Nanobody side chains at the surface of YeeF

The target is the bacterial protein YeeF, possibly a single domain of it: MGWSFPKGGGEINGRNYSQHALERMAPDTPEVKATLTSRAIKKAEKLGYKPQIKEFSDFIKKYVDPRNIPPSVIEDAIMNTKKTPGNRSGTYVHETKDVKVIINEAGDVITVIPK

The starting binder is a nanobody (VHH): QVQLQESGGGLVQPGGSLRLSCAASGFTFSDYVMYWVRQAPEKGLEWVSTISASGGYAYYKDSVKGRFTVSRDNAKNTLYLQMNSLKPEDAAQYYCAREPDNEGSYNARAYRGQGTQVTVSS

This is the structural model for those sequences.
């Protein structure tokens, strides 16, 4: 239960991960859900969402999306597939049947998209 | 030291209501997002509801939405959970919890109270 997803991102086994990637990789546990919900509520307040309406609930539901993707799955994608150019210059995509991983030129994980 | 003390649990028939309370001390209550989690036999710990520090924003697990209402009184340092239309699947030990401090790695050591038991019997 000790998953770390600090604001600003973090490092796992020598590879840097964005905050967004770590939040998506997180296990779907009550503590993770509570933390992500807290972050989403604070964002919704700053963006001026009206409380208790469908737009607020939809925002929270989209933000709170832990998919329990272990770092070994990310490393497998990066090490065992051919990279292709990403949508932005300097980014690359590694894709398996389970995950699409976006990295930068330094090999930092920017985005993880579960399939 | 953070202290959270839940109360208000008990035995209720299906369709009944209970109101849980959580008395908070040892921190500035109004600065923190608060939440409820529960643990039923044979199931792991389950998130139920979260409320913003101001009390103005609340979010619920789908299966309790419309039946449960989370609220807080920041002047009394108290968090509440009003539970209506209770079902057997709601039976659990309910825990009040405070969000971890900002700006760091999340740790499994959530700040939780001792819990209060909710039993729903037919």

Numbering runs sequentially along each chain, not by an antibody scheme. The site centres on a target helix running from P30 to E45, with the following loop, a second helical stretch bearing F56 and I60, and the N-terminal loop. The nanobody's framework meets the start of the main helix, CDR1 its middle and CDR2 its far end, while CDR3 reaches both the helix and the N-terminal loop.

Every structure and binding effect here is computed, not measured. Each step makes one or more swaps in the template, meaning the best design so far.

Step 1. The swap is Y57I, in CDR2. Binder Y57 lies against target I41, E45, P51 and F56 and hydrogen-bonds to the backbone of target Y49. Here is what Y57I does to this binder: it lowers predicted affinity. The variant has no reliably modelled position on the target. Isoleucine is hydrophobic but lacks tyrosine's reach, flat ring and hydroxyl, any of which may matter here. The starting design remains the template.

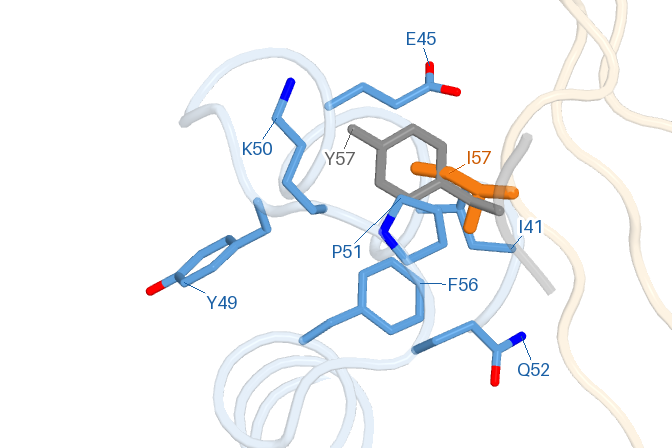
Y57I beside target I41, E45, Y49, P51 and F56, with the old side chain gray, the new one orange and target residues blue. Here and below, any dashes link polar atoms that lie close in one sampled model; some don't hold up in repeat predictions, and the text doesn't count them.

Step 2. A58Q and R109F come together. In CDR2, A58 hydrogen-bonds through its backbone to target Q52; in CDR3, R109 has no lasting partner on the target. In terms of predicted binding, the pair is a large improvement over the template. Q58 also bonds to target Q52, and F109 settles against target P30, E31 and A34. Elsewhere, binder E103 gains a salt bridge to target K7. A ring covering the start of the helix is a plausible source of the gain, though this step cannot divide the credit. Both swaps enter the template.

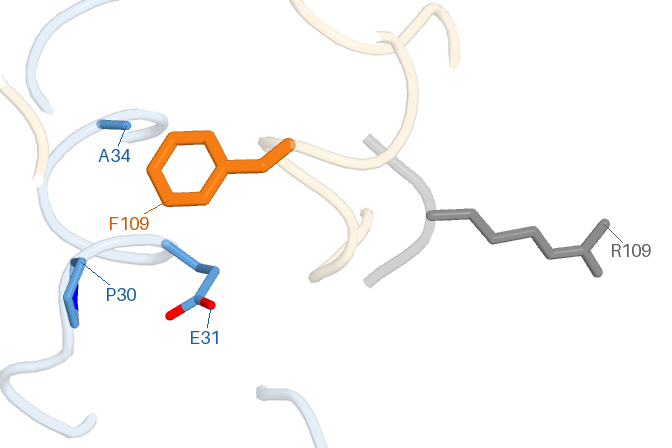
R109F beside target P30, E31 and A34, with the old binder superposed on the new pose.

Step 3. F109K replaces the ring that covers target P30, E31 and A34 with lysine. The swap appears to impair modelled binding. K109 finds no stable contact, even with the acidic target E31 in that patch. Arginine found none either, which suggests that this spot rewards a broad nonpolar face over a flexible positive charge. F109 stays.

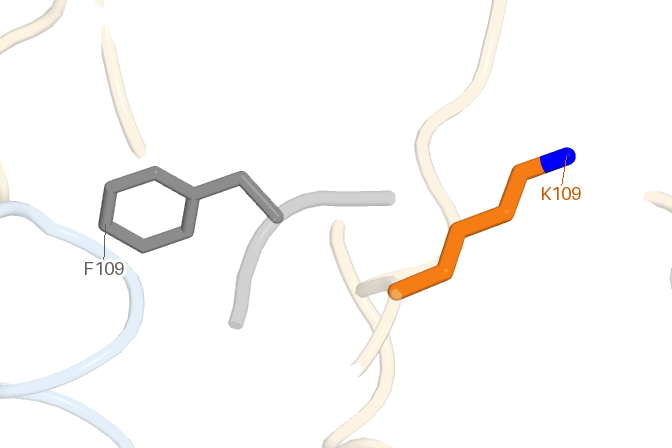
F109K, with the old binder superposed on the new pose.

Step 4. Y57K is paired with S105V. Y57 spans target I41, E45, P51 and F56, whereas S105, in CDR3, makes no persistent contact. The short version for this pair: much worse predicted binding. No dependable bound arrangement emerges. Losing the well-connected tyrosine is the likelier cause, but a cost from valine cannot be excluded. Neither swap is kept.

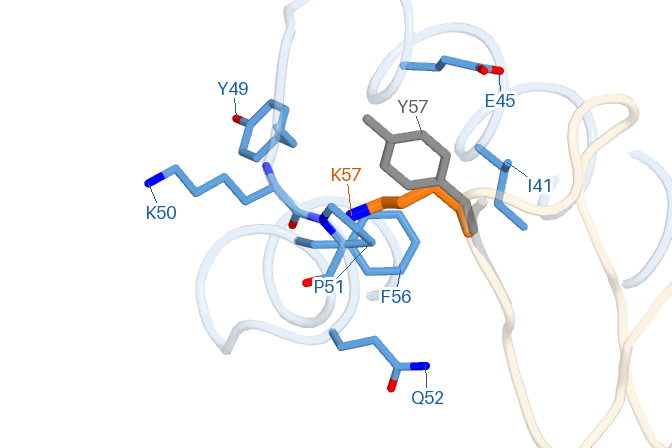
Y57K near target I41, E45, P51 and F56, with the variant overlaid on the template's pose.

Step 5. Y59H changes a CDR2 tyrosine that rests on target T37 and I60. Here is what the swap does: it sharply lowers computed affinity. H59 only grazes those residues, and nearby binder Y57 loses its contact with target E45 and its bond to the Y49 backbone. The smaller, more polar ring probably fills the space poorly and unsettles its CDR2 neighbours. The template keeps Y59.

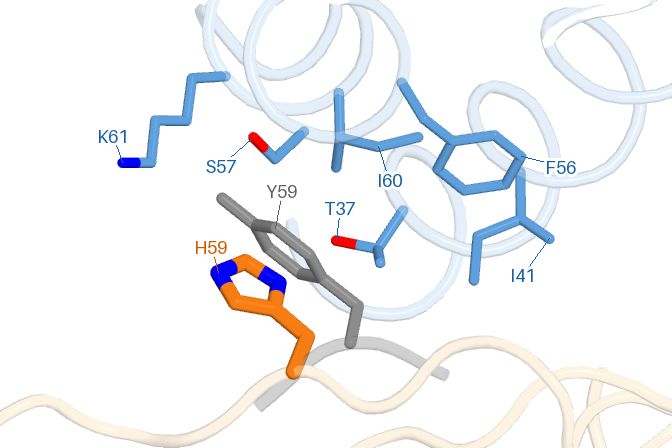
Y59H among target T37, I41, F56, S57, I60 and K61.

Step 6. Y57T puts threonine in place of the tyrosine that lies across target I41, E45, P51 and F56 and reaches the Y49 backbone. In terms of predicted binding, this is a long way backward from the template. T57 still touches target I41 and F56 and hydrogen-bonds to E45, but it no longer meets P51 or Y49. A hydroxyl on so short a side chain apparently cannot bridge from helix to loop. The swap is dropped.

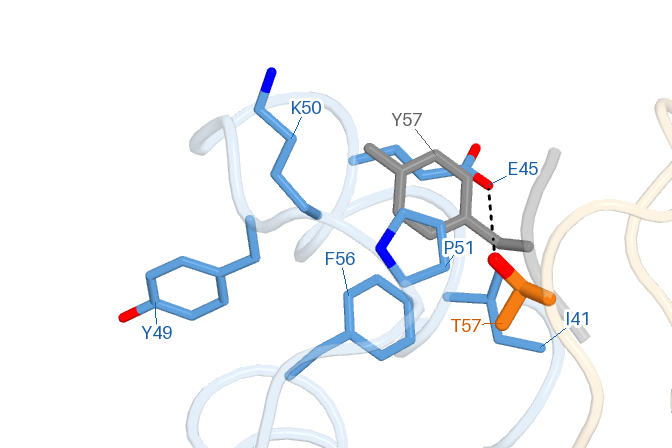
Y57T with target I41, E45, Y49, P51 and F56.

Step 7. S52V and Y57L both alter CDR2. In the template, S52 only brushes target I41 and E45, while Y57 sits against both and extends to the loop beyond. Together the swaps appear to impair modelled binding severely. The variant cannot be placed on the target with confidence. Leucine cannot supply tyrosine's hydrogen bond, and valine adds bulk close by, but their effects are not separable here. The template is unchanged.

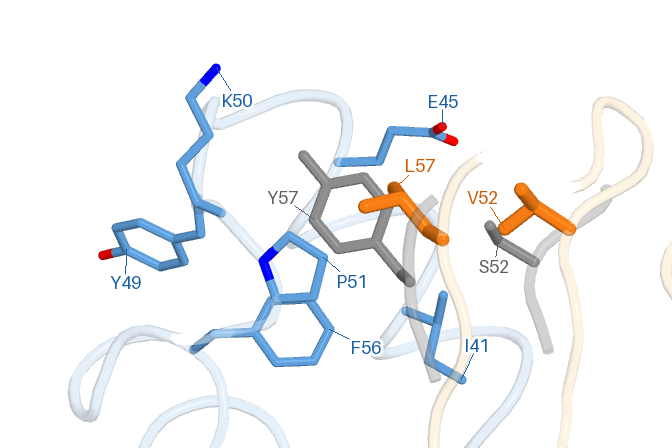
Y57L and S52V near target I41, E45, Y49, P51 and F56.

Step 8. V33F enlarges a CDR1 residue that touches target S38, midway along the helix. The short version for V33F: likely better binding, by prediction. F33 keeps the S38 contact and extends to target I41 and K42. Target S38 also changes hydrogen-bond partner, from binder E99 to binder Y35. The ring probably covers nonpolar surface beyond valine's reach, including the hydrocarbon stem of the lysine. F33 joins Q58 and F109 in the template.

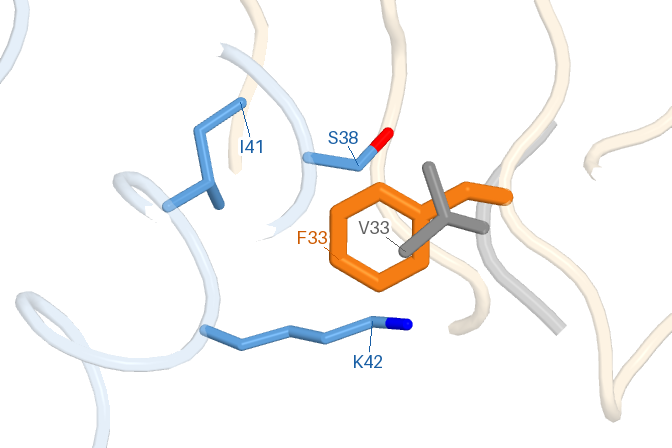
V33F beside target S38, I41 and K42.

Step 9. Y57R brings a positive charge to the position where tyrosine meets target I41, E45, P51, F56 and the Y49 backbone. Here is what Y57R does to this binder: it greatly lowers predicted affinity. Yet R57 retains all those contacts and adds a salt bridge to E45. Binder Y106, in CDR3, does lose target M1, P27 and V32, but the local contacts do not explain the result. Arginine may cost more to immobilize and strip of water than the salt bridge repays. Y57 stays.

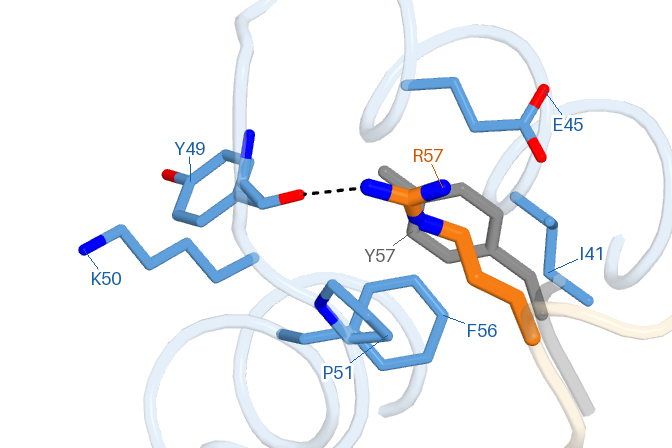
Y57R among target I41, E45, Y49, P51 and F56.

Step 10. Y59F removes a hydroxyl and F109Y adds one. Y59 lies on target T37, S57 and I60, and F109 on target P30, E31 and A34. In terms of computed binding, the pair is a major setback from the template. There is no trustworthy structure from which to read new contacts. The hydroxyl may be useful at binder position 59, unwelcome at 109, or both; swaps that look conservative need not be mild. Neither is carried forward.

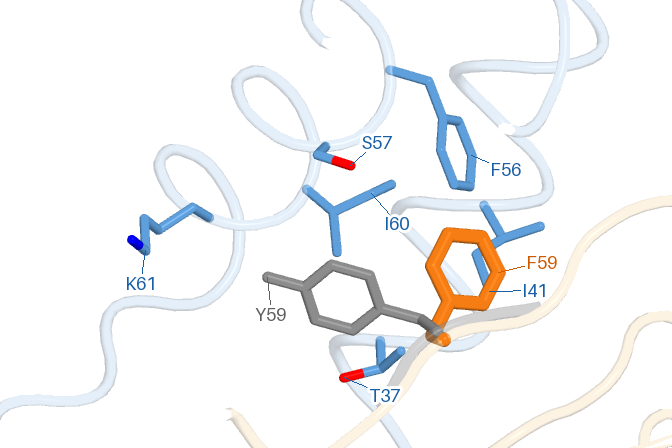
Y59F near target T37, S57 and I60, with the variant overlaid on the template's pose.

Step 11. Y57L now comes alone, replacing the ring that contacts target I41, E45, P51 and F56 and the hydroxyl that reaches Y49. It appears to impair predicted binding heavily, and the binder's placement is again uncertain. On this template, then, leucine does the damage without the S52V that accompanies it in step 7. Hydrophobic bulk alone seems a poor substitute for tyrosine's shape and hydrogen bond. The template stands.

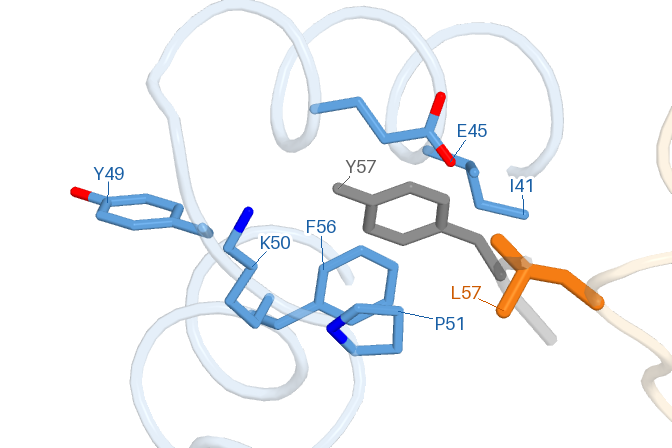
Y57L beside target I41, E45, Y49, P51 and F56.

Step 12. S52F and Q58N are made together in CDR2. Binder S52 has no consistent target contact in this template, and Q58 hydrogen-bonds to target Q52. The short version for these swaps: much worse binding is expected. The complex has no well-defined arrangement. Phenylalanine may crowd a space that suits serine, or the shorter asparagine may fall short of its partner, but neither idea is tested alone. Both swaps are set aside.

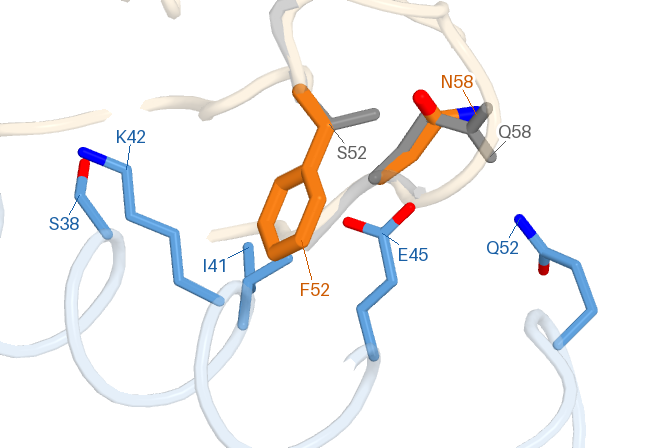
S52F and Q58N near target I41, E45 and Q52, with the variant overlaid on the template's pose.

Step 13. E99L and F109Y both fall in CDR3. E99 forms a salt bridge with target K42, and F109 covers target P30, E31 and A34. Here is what the pair does: it cuts predicted affinity steeply, leaving no reliable picture of the complex. Leucine cannot pair with lysine's charge, which offers one explanation. F109Y is shared with step 10 and is also suspect, but neither step isolates it. The template retains E99 and F109.

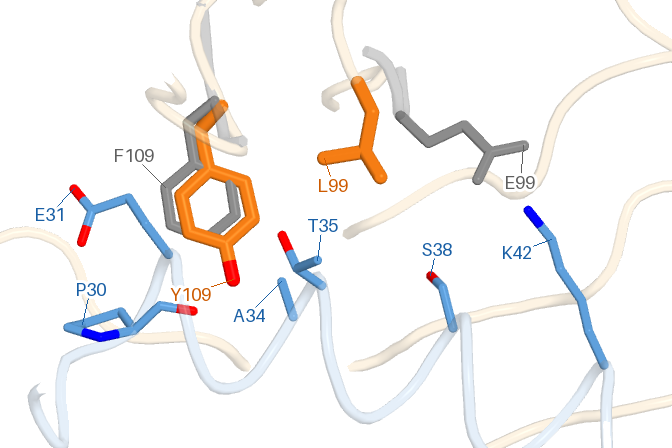
F109Y and E99L near target P30, E31, A34 and K42, with the variant overlaid on the template's pose.

Step 14. Y35N shortens a CDR1 residue that leans on target A34 and hydrogen-bonds to target S38. In terms of predicted binding, it is neither a clear gain nor a clear loss. N35 makes only glancing contact with A34, and the S38 bond is gone. Binder L45 picks up target P30, while binder Y106 loses target M1, F5 and P27. The contacts of Y35 may contribute little, or the rearrangement may offset their loss. Y35 remains in the template.

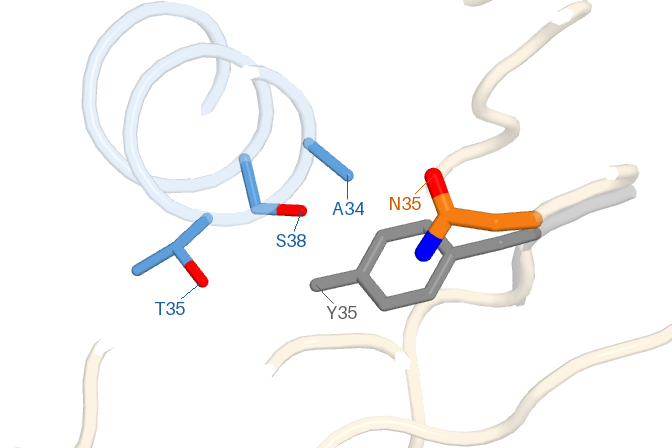
Y35N beside target A34, T35 and S38.

Step 15. Y57I is made in the current template, where Y57 still meets target I41, E45, P51, F56 and the Y49 backbone. The swap appears to impair modelled binding greatly. This time a structure can be read: I57 touches the same side chains but has no bond to Y49. Binder T50 loses target I41, and CDR3 exchanges contacts with target M1 and P27 for backbone hydrogen bonds to target R39 and W3. The missing Y49 bond may contribute, but arginine keeps it and also fares badly, so the ring probably matters too. The swap is not kept.

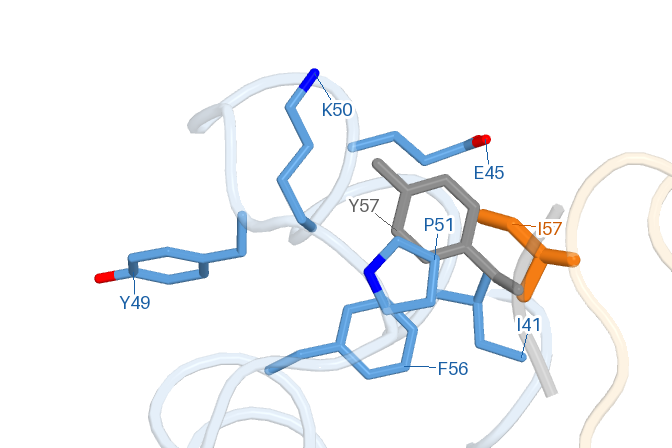
Y57I with target I41, E45, Y49, P51 and F56.

Step 16. E99R and Y106F change CDR3. E99 pairs with target K42, and Y106 nestles among target M1, F5, P27 and V32. The short version for this pair: likely far worse binding, as computed. No convincing bound structure results. Arginine would set a positive charge beside target K42, a plausible source of repulsion, although losing the Y106 hydroxyl could also matter. The template is unchanged.

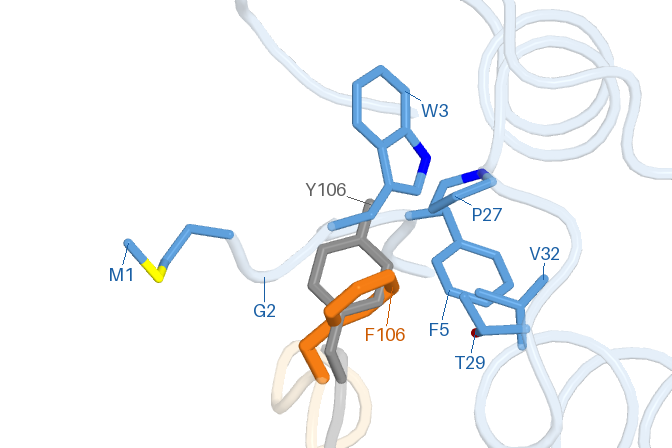
Y106F among target M1, W3, F5, P27 and V32.

The best design overall is the template from step 8, carrying V33F, A58Q and R109F. Its interface is modelled with confidence, and it is predicted to bind far better than the start.

Its sequence is: QVQLQESGGGLVQPGGSLRLSCAASGFTFSDYFMYWVRQAPEKGLEWVSTISASGGYQYYKDSVKGRFTVSRDNAKNTLYLQMNSLKPEDAAQYYCAREPDNEGSYNAFAYRGQGTQVTVSS

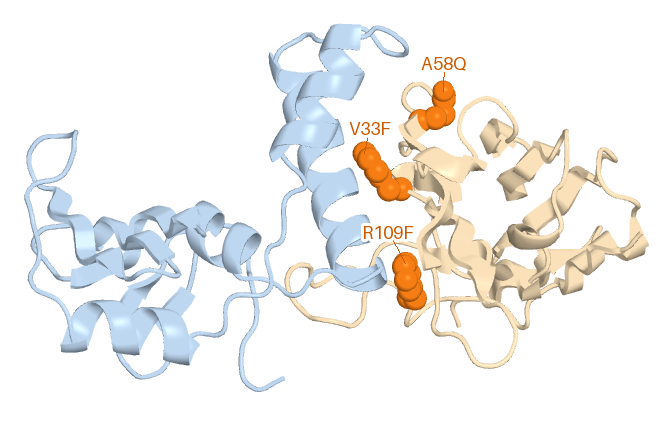
The whole final complex, with the target pale blue, the binder pale orange and the side chains that differ from the start as orange spheres.

What does YeeF want from a binder? The predictions favor aromatic side chains laid along its main helix. Binder F109 covers target P30, E31 and A34, where lysine and arginine find no hold, and binder F33 covers target S38, I41 and K42. Binder Y57 links the helix to the following loop with both ring and hydroxyl, and it outperforms isoleucine, leucine, threonine and arginine in single swaps. Binder position 59 favors tyrosine over histidine against target T37 and I60.

Around these rings, the favored design pairs binder E99 with target K42, bonds binder Q58 to target Q52, sets binder Y106 against the target's N-terminal loop and keeps binder position 52 small. These preferences are less certain, since they rest on paired swaps. Binder position 35 is more forgiving, accepting asparagine with little predicted change.

The predictions argue against shrinking the rings at binder positions 57 and 59 or placing a positive charge at 57 or 109. More tentatively, they favor keeping the negative charge at 99 and leaving the hydroxyls as they are, with tyrosine at 59 and 106 and phenylalanine at 109.